# Substitutions in a nanobody against a bacterial DUF1508 protein

The starting design is a nanobody that rests all three CDR loops on the strands and adjoining loops of its target, a bacterial DUF1508 domain-containing protein. Every structure and binding outcome here is a computed prediction, with no assay behind it.

Target: MGKFVITKRSNGEFQFNLKAGNGQTILASEGYSAKSSCESGIESVRKNAQDESKFEKKTSSNGKFHFNLKATNGQIIGTSEMYESTSTRDNGIESVQKNAPDATVEDQS

Starting nanobody: QLQLVESGGGLVQAGGSMRLSCAASRDIYYYYVGWHRQAPGKQRELVAKIFDENTNYADSVKGRFTISRDNTKNTVYLQMNSLKVEDTAVYYCAADDAMSYPDYWGQGTQVTVSS

Folding the sequences together gives this model.
Amino acid sequence: MGKFVITKRSNGEFQFNLKAGNGQTILASEGYSAKSSCESGIESVRKNAQDESKFEKKTSSNGKFHFNLKATNGQIIGTSEMYESTSTRDNGIESVQKNAPDATVEDQS
Amino acid sequence: QLQLVESGGGLVQAGGSMRLSCAASRDIYYYYVGWHRQAPGKQRELVAKIFDENTNYADSVKGRFTISRDNTKNTVYLQMNSLKVEDTAVYYCAADDAMSYPDYWGQGTQVTVSS
């Protein structure tokens, strides 16, 4: 089962990463100025990850693949790592859908 | 090794406009890029941030400032309208990759708004 890990960035912002059971980061948030906003972002990920239409598939300027998870208002609430193929990118989406709803929260900030 | 260079700062009268530019030394597609400012005696604060099409603004600048980017030039802009004396600060461009550390910062550009 995966986990959300909250860390504090060097600029003082709080960020969460969703990690799969193998420790790989499968979704990363933006930086938040308040920890409570970061915690709300985690809850938004749990909710929106259950809806495949909230995943926006992207091709980067270098031709690699990634995805964004969006809230209902269209804001990006997390982005994936870069993948070398659409197949591995699509497996990453499935991993977020499986891990996010019940992942525990580990506050390392 | 991402380098960020700010330009466009200077002296402007209250009510005026100014555009800051942040030129990056390489592709910034996969970075959160933003502007922070630090006024004398105050903590550095986020002004605006952009990733992909998603923008965020500090409440104090909403409706007056617009962040945008030109991926063909690897440049992020801050258009500042209806400037107020309290916008006076050093403005820093910063970029961060959410999957890796560290953050990258420019050297800053002074903006001075006179009444």
């Amino acid at each position: 089962m995966g986990k959300f890990v909250i860390t504090k960035r060097s600029n003082g912002e709080f960020q969460f990463n969703l990690k799969a059971g193998n420790g790989q980061t499968i979704l990363a948030s933006e930086g938040y100025s308040a920890k409570s906003s970061c915690e709300s972002g985690i809850e938004s990920v749990r909710k929106n990850a259950q809806d495949e239409s909230k995943f926006e598939k992207k091709t980067s300027s270098n031709g690699k693949f990634h995805f964004n998870l969006k809230a209902t208002n269209g804001q990006i609430i997390g982005t994936s790592e870069m993948y070398e193929s659409t197949s591995t990118r699509d497996n990453g989406i499935e991993s977020v859908q499986k891990n996010a709803p019940d992942a525990t929260v580990e506050d390392q900030s | 090794q991402l380098q960020l260079v700010e330009s466009g700062g200077g002296l402007v009268q209250a009510g005026g406009s100014m555009r800051l530019s942040c030129a990056a030394s390489r592709d910034i597609y996969y970075y959160y890029v933003g502007w922070h400012r630090q006024a004398p005696g105050k903590q550095r604060e986020l002004v605006a941030k952009i990733f992909d099409e998603n923008t965020n603004y500090a409440d104090s600048v909403k409706g007056r400032f617009t962040i945008s980017r030109d991926n063909t030039k690897n440049t992020v802009y801050l258009q500042m309208n209806s400037l107020k004396v309290e916008d006076t600060a050093v403005y820093y461009c910063a970029a961060d990759d959410a999957m890796s550390y560290p953050d990258y910062w420019g050297q800053g550009t002074q903006v001075t708004v006179s009444s």

Numbering runs sequentially along each chain. In CDR1, Tyr29 and Tyr30 lie against target Met82. In CDR2, Phe51 covers target Thr79, Lys49 pairs with target Glu13 and Glu30, and Asp52 pairs with target Lys58. CDR3 sets Met99 against target Thr25, Ala28, Ser80 and Glu81, while its Asp96 and Tyr101 meet target Arg9.

Each mutant is made from and compared with the current lead, initially this design.

## N54D

N54D in CDR2 is predicted to diminish binding. Asn54 lies against target Gln75 and Ile76 and hydrogen-bonds to the latter's backbone. The mutant has no reliable pose, but a negative charge may be poorly accommodated there.

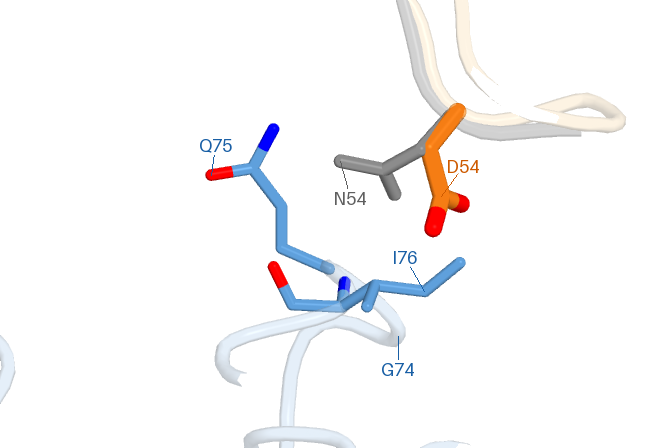
N54D overlaid on the earlier pose, with the old side chain gray, the new one orange, and target Gly74, Gln75 and Ile76 blue. The close-ups each come from a single predicted structure, whose polar contacts are dashed; only those that persist from model to model count as bonds in the text.

## A98H

In CDR3, A98H diminishes predicted binding. Ala98 hydrogen-bonds to target Gln15 through its backbone. Histidine leaves the pose uncertain, perhaps because its ring needs more room than a methyl group.

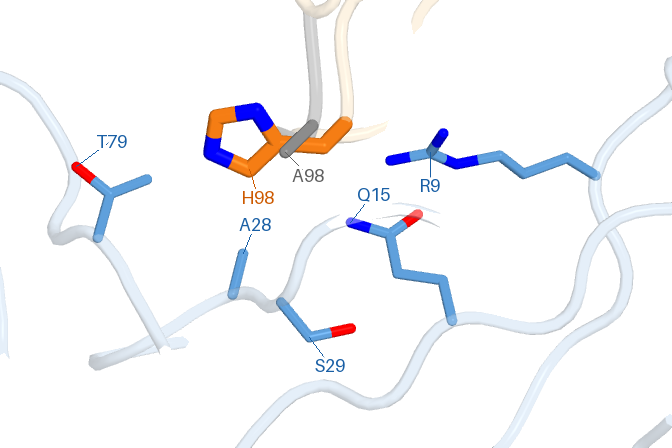
A98H near target Arg9, Gln15 and Ala28.

## D52E

D52E is expected to diminish binding. Asp52 forms a salt bridge with target Lys58 and a hydrogen bond with target Asn68. Glutamate keeps the charge yet yields no dependable pose, suggesting that length matters.

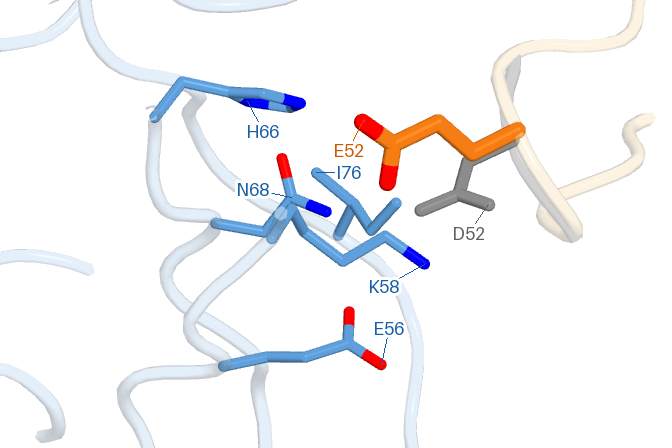
D52E overlaid on the earlier pose, near target Glu56, Lys58 and Asn68.

## D97F and D103S

Together, D97F and D103S are predicted to diminish binding. Asp97 only grazes target Arg9, whereas Asp103 hydrogen-bonds to target Ser10. The mutant cannot be placed reliably, and neither substitution can be blamed alone.

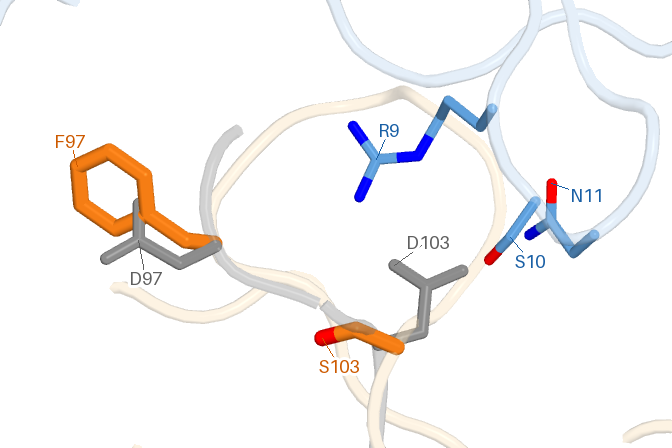
D97F and D103S overlaid on the earlier pose, near target Arg9, Ser10 and Asn11.

## Y101N and P102K

Y101N with P102K is predicted to boost binding greatly, and this mutant becomes the current lead. Asn101 stays against target Arg9 but lacks tyrosine's hydrogen bonds to target Thr7 and Gln15. Position 102 makes no lasting contact before or after, and binder Tyr32 and Asn56 lose hydrogen bonds to target Glu30. These contacts do not explain the gain, which belongs to the pair.

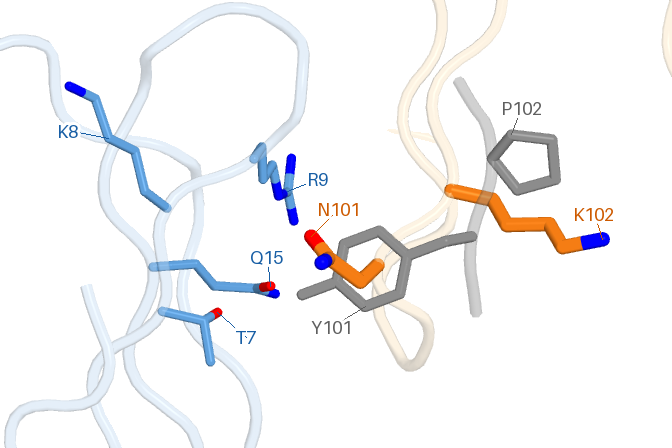
Y101N and P102K near target Thr7, Arg9 and Gln15.

## N56Y

N56Y leaves predicted binding about the same and is not kept. Tyrosine gives up Asn56's hydrogen bond to target Gln75 without finding another partner, and binder Lys49 loses its bond to the target Gly31 backbone. These interactions appear dispensable.

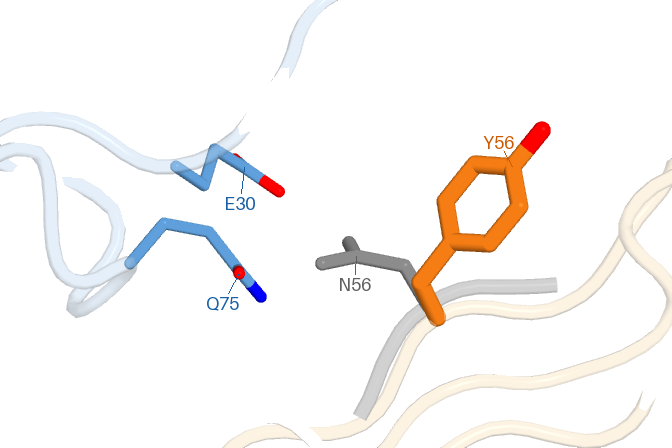
N56Y near target Glu30 and Gln75.

## Y30L and N54S

Combining Y30L and N54S diminishes computed binding. Leu30 touches target His66, Glu81 and Met82 but cannot reproduce tyrosine's hydrogen bond to the target Ser80 backbone. Ser54 loses the bond to target Ile76. Binder Asp27 and Asn56 also lose hydrogen bonds while Tyr32 regains its own, so no single cause stands out.

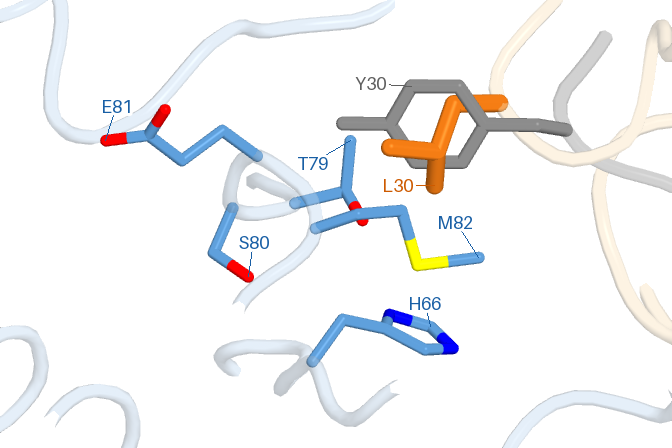
Y30L near target His66, Ser80, Glu81 and Met82.

## N54W

Predicted binding diminishes with N54W. Tryptophan spreads over target Gly74, Gln75 and Ile76, but the hydrogen bond to the target backbone disappears, as does binder Asn56's bond to target Gln75. The bulky ring probably fits poorly despite the added contact.

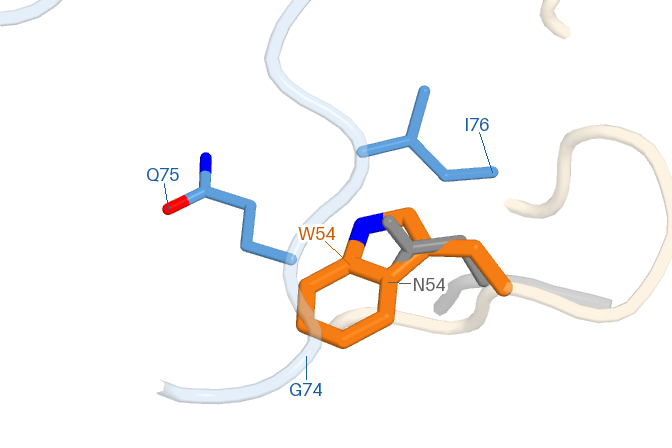
N54W near target Gly74, Gln75 and Ile76.

## D52H

D52H is predicted to diminish binding sharply. It removes the carboxylate that engages target Lys58 and Asn68, and no trustworthy pose emerges. Taken with D52E, this suggests a need for a short acid, despite nearby target Glu56.

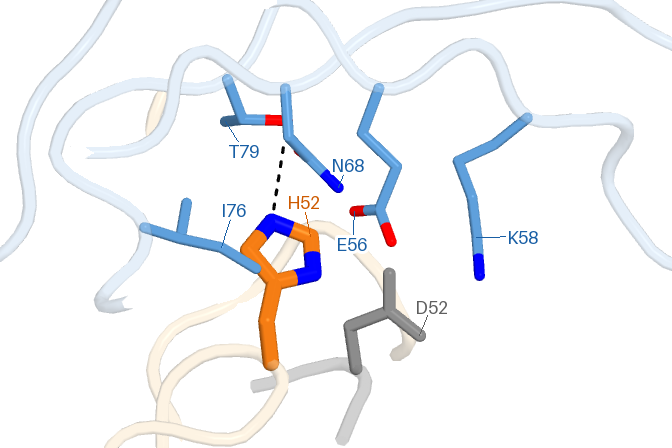
D52H near target Glu56, Lys58 and Asn68.

## A98E

With A98E, modelled binding diminishes greatly. Alanine's backbone bonds to target Gln15, whereas the mutant has no settled pose. As with histidine, crowding is plausible, and the added charge may compound it.

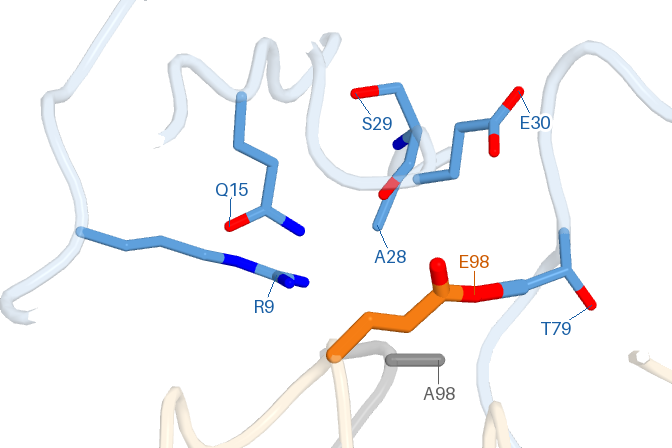
A98E near target Gln15, Ala28 and Glu30.

## Y29F

Y29F in CDR1 is expected to diminish binding severely. Tyr29 nestles against target Ser60, His66 and Met82 and hydrogen-bonds to that histidine. Phenylalanine lacks only the hydroxyl, yet its pose is unreliable, which points to an important role for that group.

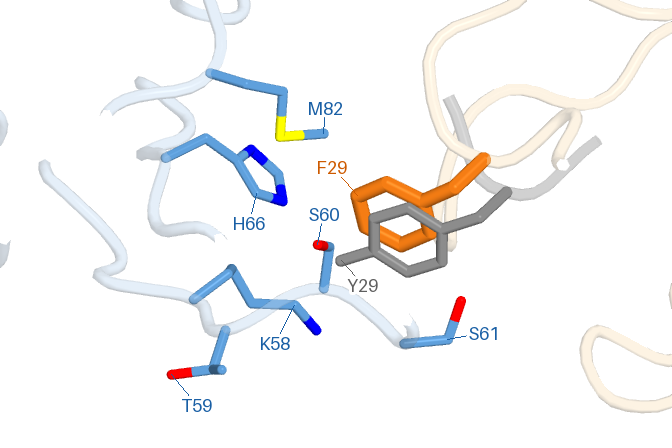
Y29F near target Ser60, His66 and Met82.

## Y29H

Y29H greatly diminishes predicted binding. The smaller ring still touches target His66 and Met82, but loses the hydrogen bond and the contact with target Ser60. Binder Asn56 also releases target Gln75. A polar ring apparently cannot replace tyrosine's reach.

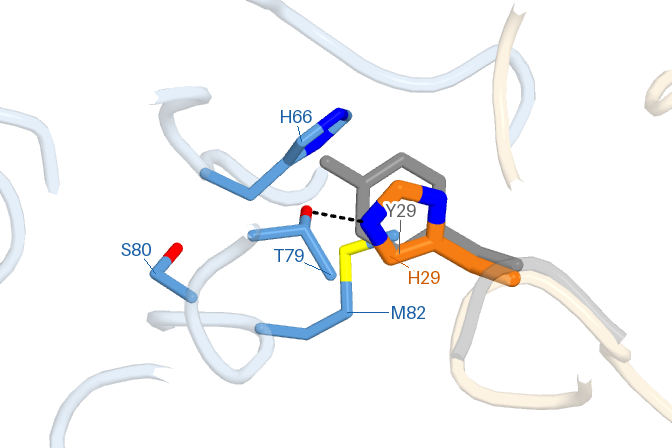
Y29H near target His66 and Met82, with the old binder overlaid on the new pose.

## M99F

M99F is predicted to boost binding and is carried forward. Phenylalanine keeps methionine's contacts with target Thr25, Ser80 and Glu81 and adds target Ala28, which Met99 no longer reaches in the preceding lead. A broad, rigid ring probably fills this patch better. Elsewhere, binder Tyr30 gains contact with target His66, and binder Ala98 loses its bond to target Gln15.

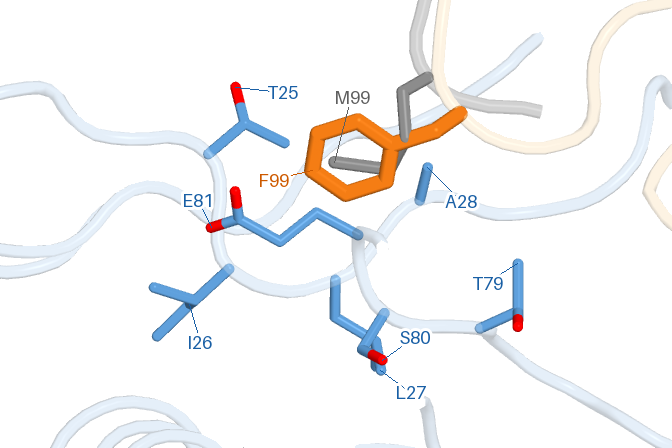
M99F near target Thr25, Ala28, Ser80 and Glu81.

## K49S

K49S diminishes modelled binding. Lys49 forms a salt bridge with target Glu30 and a hydrogen bond to the target Gly31 backbone. Short, neutral serine holds no stable contact and the nanobody sits differently, so lysine may help set its orientation.

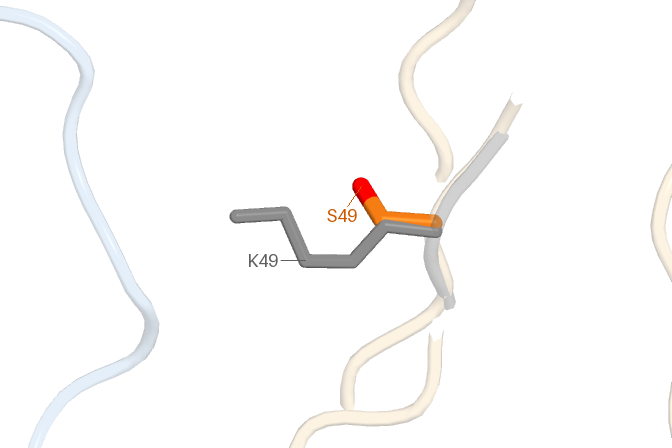
K49S, with the old binder overlaid on the new pose.

## D97H

D97H is expected to boost binding and joins the current lead. Asp97 has no persistent contact, while His97 hydrogen-bonds to target Arg9 through its backbone. That bond does not require histidine, so the benefit may instead reflect loop shape or reduced negative charge.

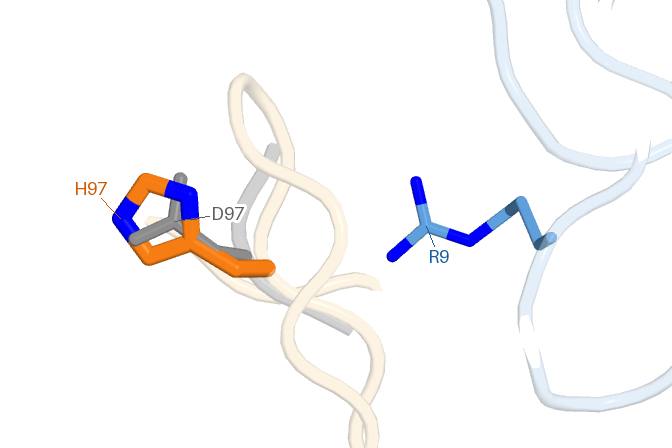
D97H near target Arg9.

## D96S

D96S boosts predicted binding and is kept. Asp96 hydrogen-bonds to target Asn11 but lies close to target Glu13, another acid. Serine only brushes target Arg9 and Asn11, while the backbone of binder Lys102 gains a bond to that arginine. Relief of charge repulsion plausibly outweighs the lost contact.

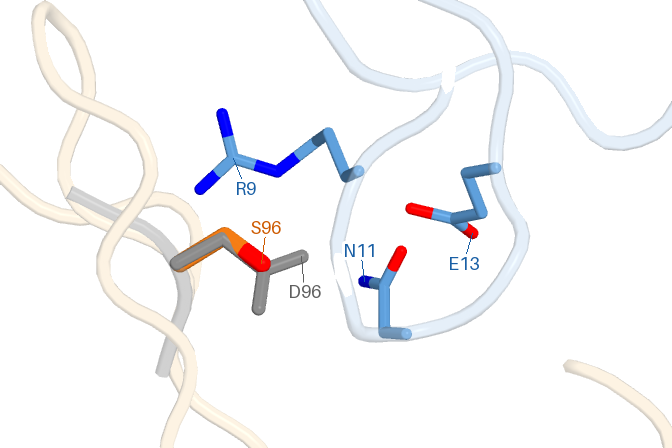
D96S near target Arg9, Asn11 and Glu13.

## N54G

Computed binding is essentially unchanged by N54G, so the current lead retains asparagine. Glycine gives up the contact with target Gln75 and the hydrogen bond to target Ile76, which it merely skims. The penalties for aspartate and tryptophan therefore seem to come from charge and bulk more than from lost contacts.

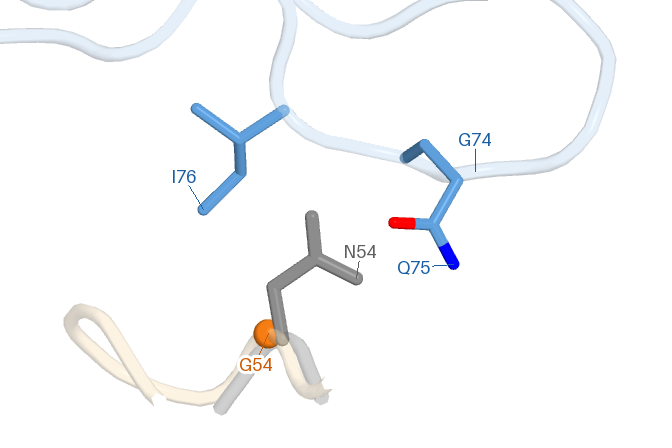
N54G near target Gly74, Gln75 and Ile76.

## H97D and F99L

H97D with F99L is predicted to diminish binding and is not kept. Of phenylalanine's partners, leucine retains only target Glu81. The Asp97 backbone bonds to target Arg9, which His97 only grazes in the current lead, and binder Ala98 regains its bond to target Gln15. Reduced packing and restored negative charge may both contribute.

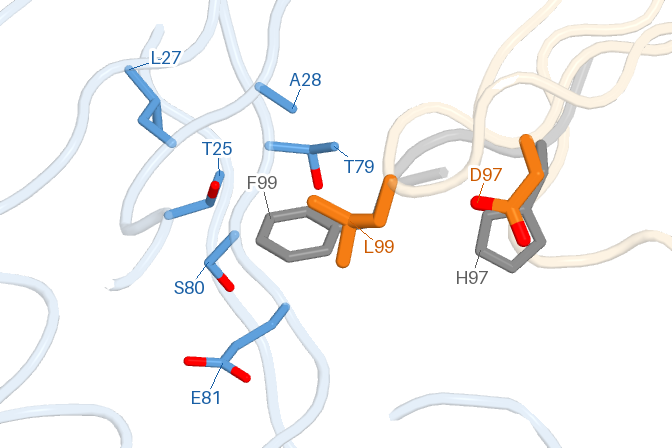
F99L and H97D, with target Thr25, Ala28, Ser80 and Glu81.

## The resulting design

The best design in the series carries D96S, D97H, M99F, Y101N and P102K, and is predicted to bind far better than the start, with a confidently modelled interface.

Final nanobody: QLQLVESGGGLVQAGGSMRLSCAASRDIYYYYVGWHRQAPGKQRELVAKIFDENTNYADSVKGRFTISRDNTKNTVYLQMNSLKVEDTAVYYCAASHAFSNKDYWGQGTQVTVSS

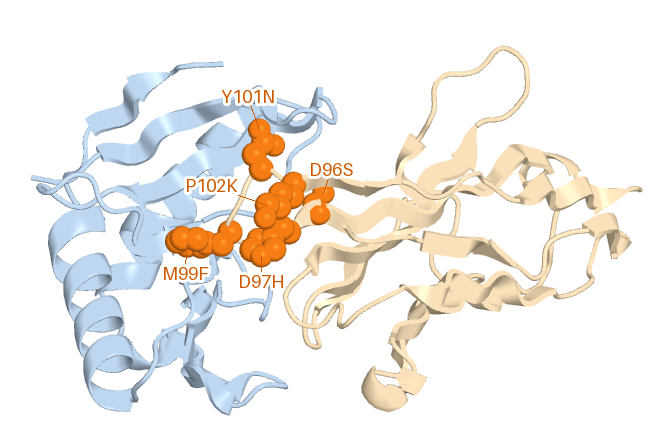
The final complex, with the target pale blue, the binder pale orange and side chains that differ from the start as orange spheres.

## What this target wants from a binder

The predictions favor tyrosine at binder position 29 to hydrogen-bond with target His66, lysine at 49 to pair with target Glu30, aspartate at 52 for target Lys58 and Asn68, and phenylalanine at 99 to cover the patch around target Ala28. Binder Tyr30 and Phe51 add packing, though neither is varied alone.

Around target Arg9, they favor a less acidic CDR3, with Ser96, His97 and the Asn101–Lys102 pair. Binder Asp103 remains, forming a salt bridge with that arginine and hydrogen bonds to target Ser10 and Asn11.

Glycine at binder position 54 and tyrosine at 56 are tolerated. The predictions argue against enlarging Ala98, placing an acid or a bulky ring at 54, or shortening Lys49, and even against substitutions as conservative as Y29F and D52E.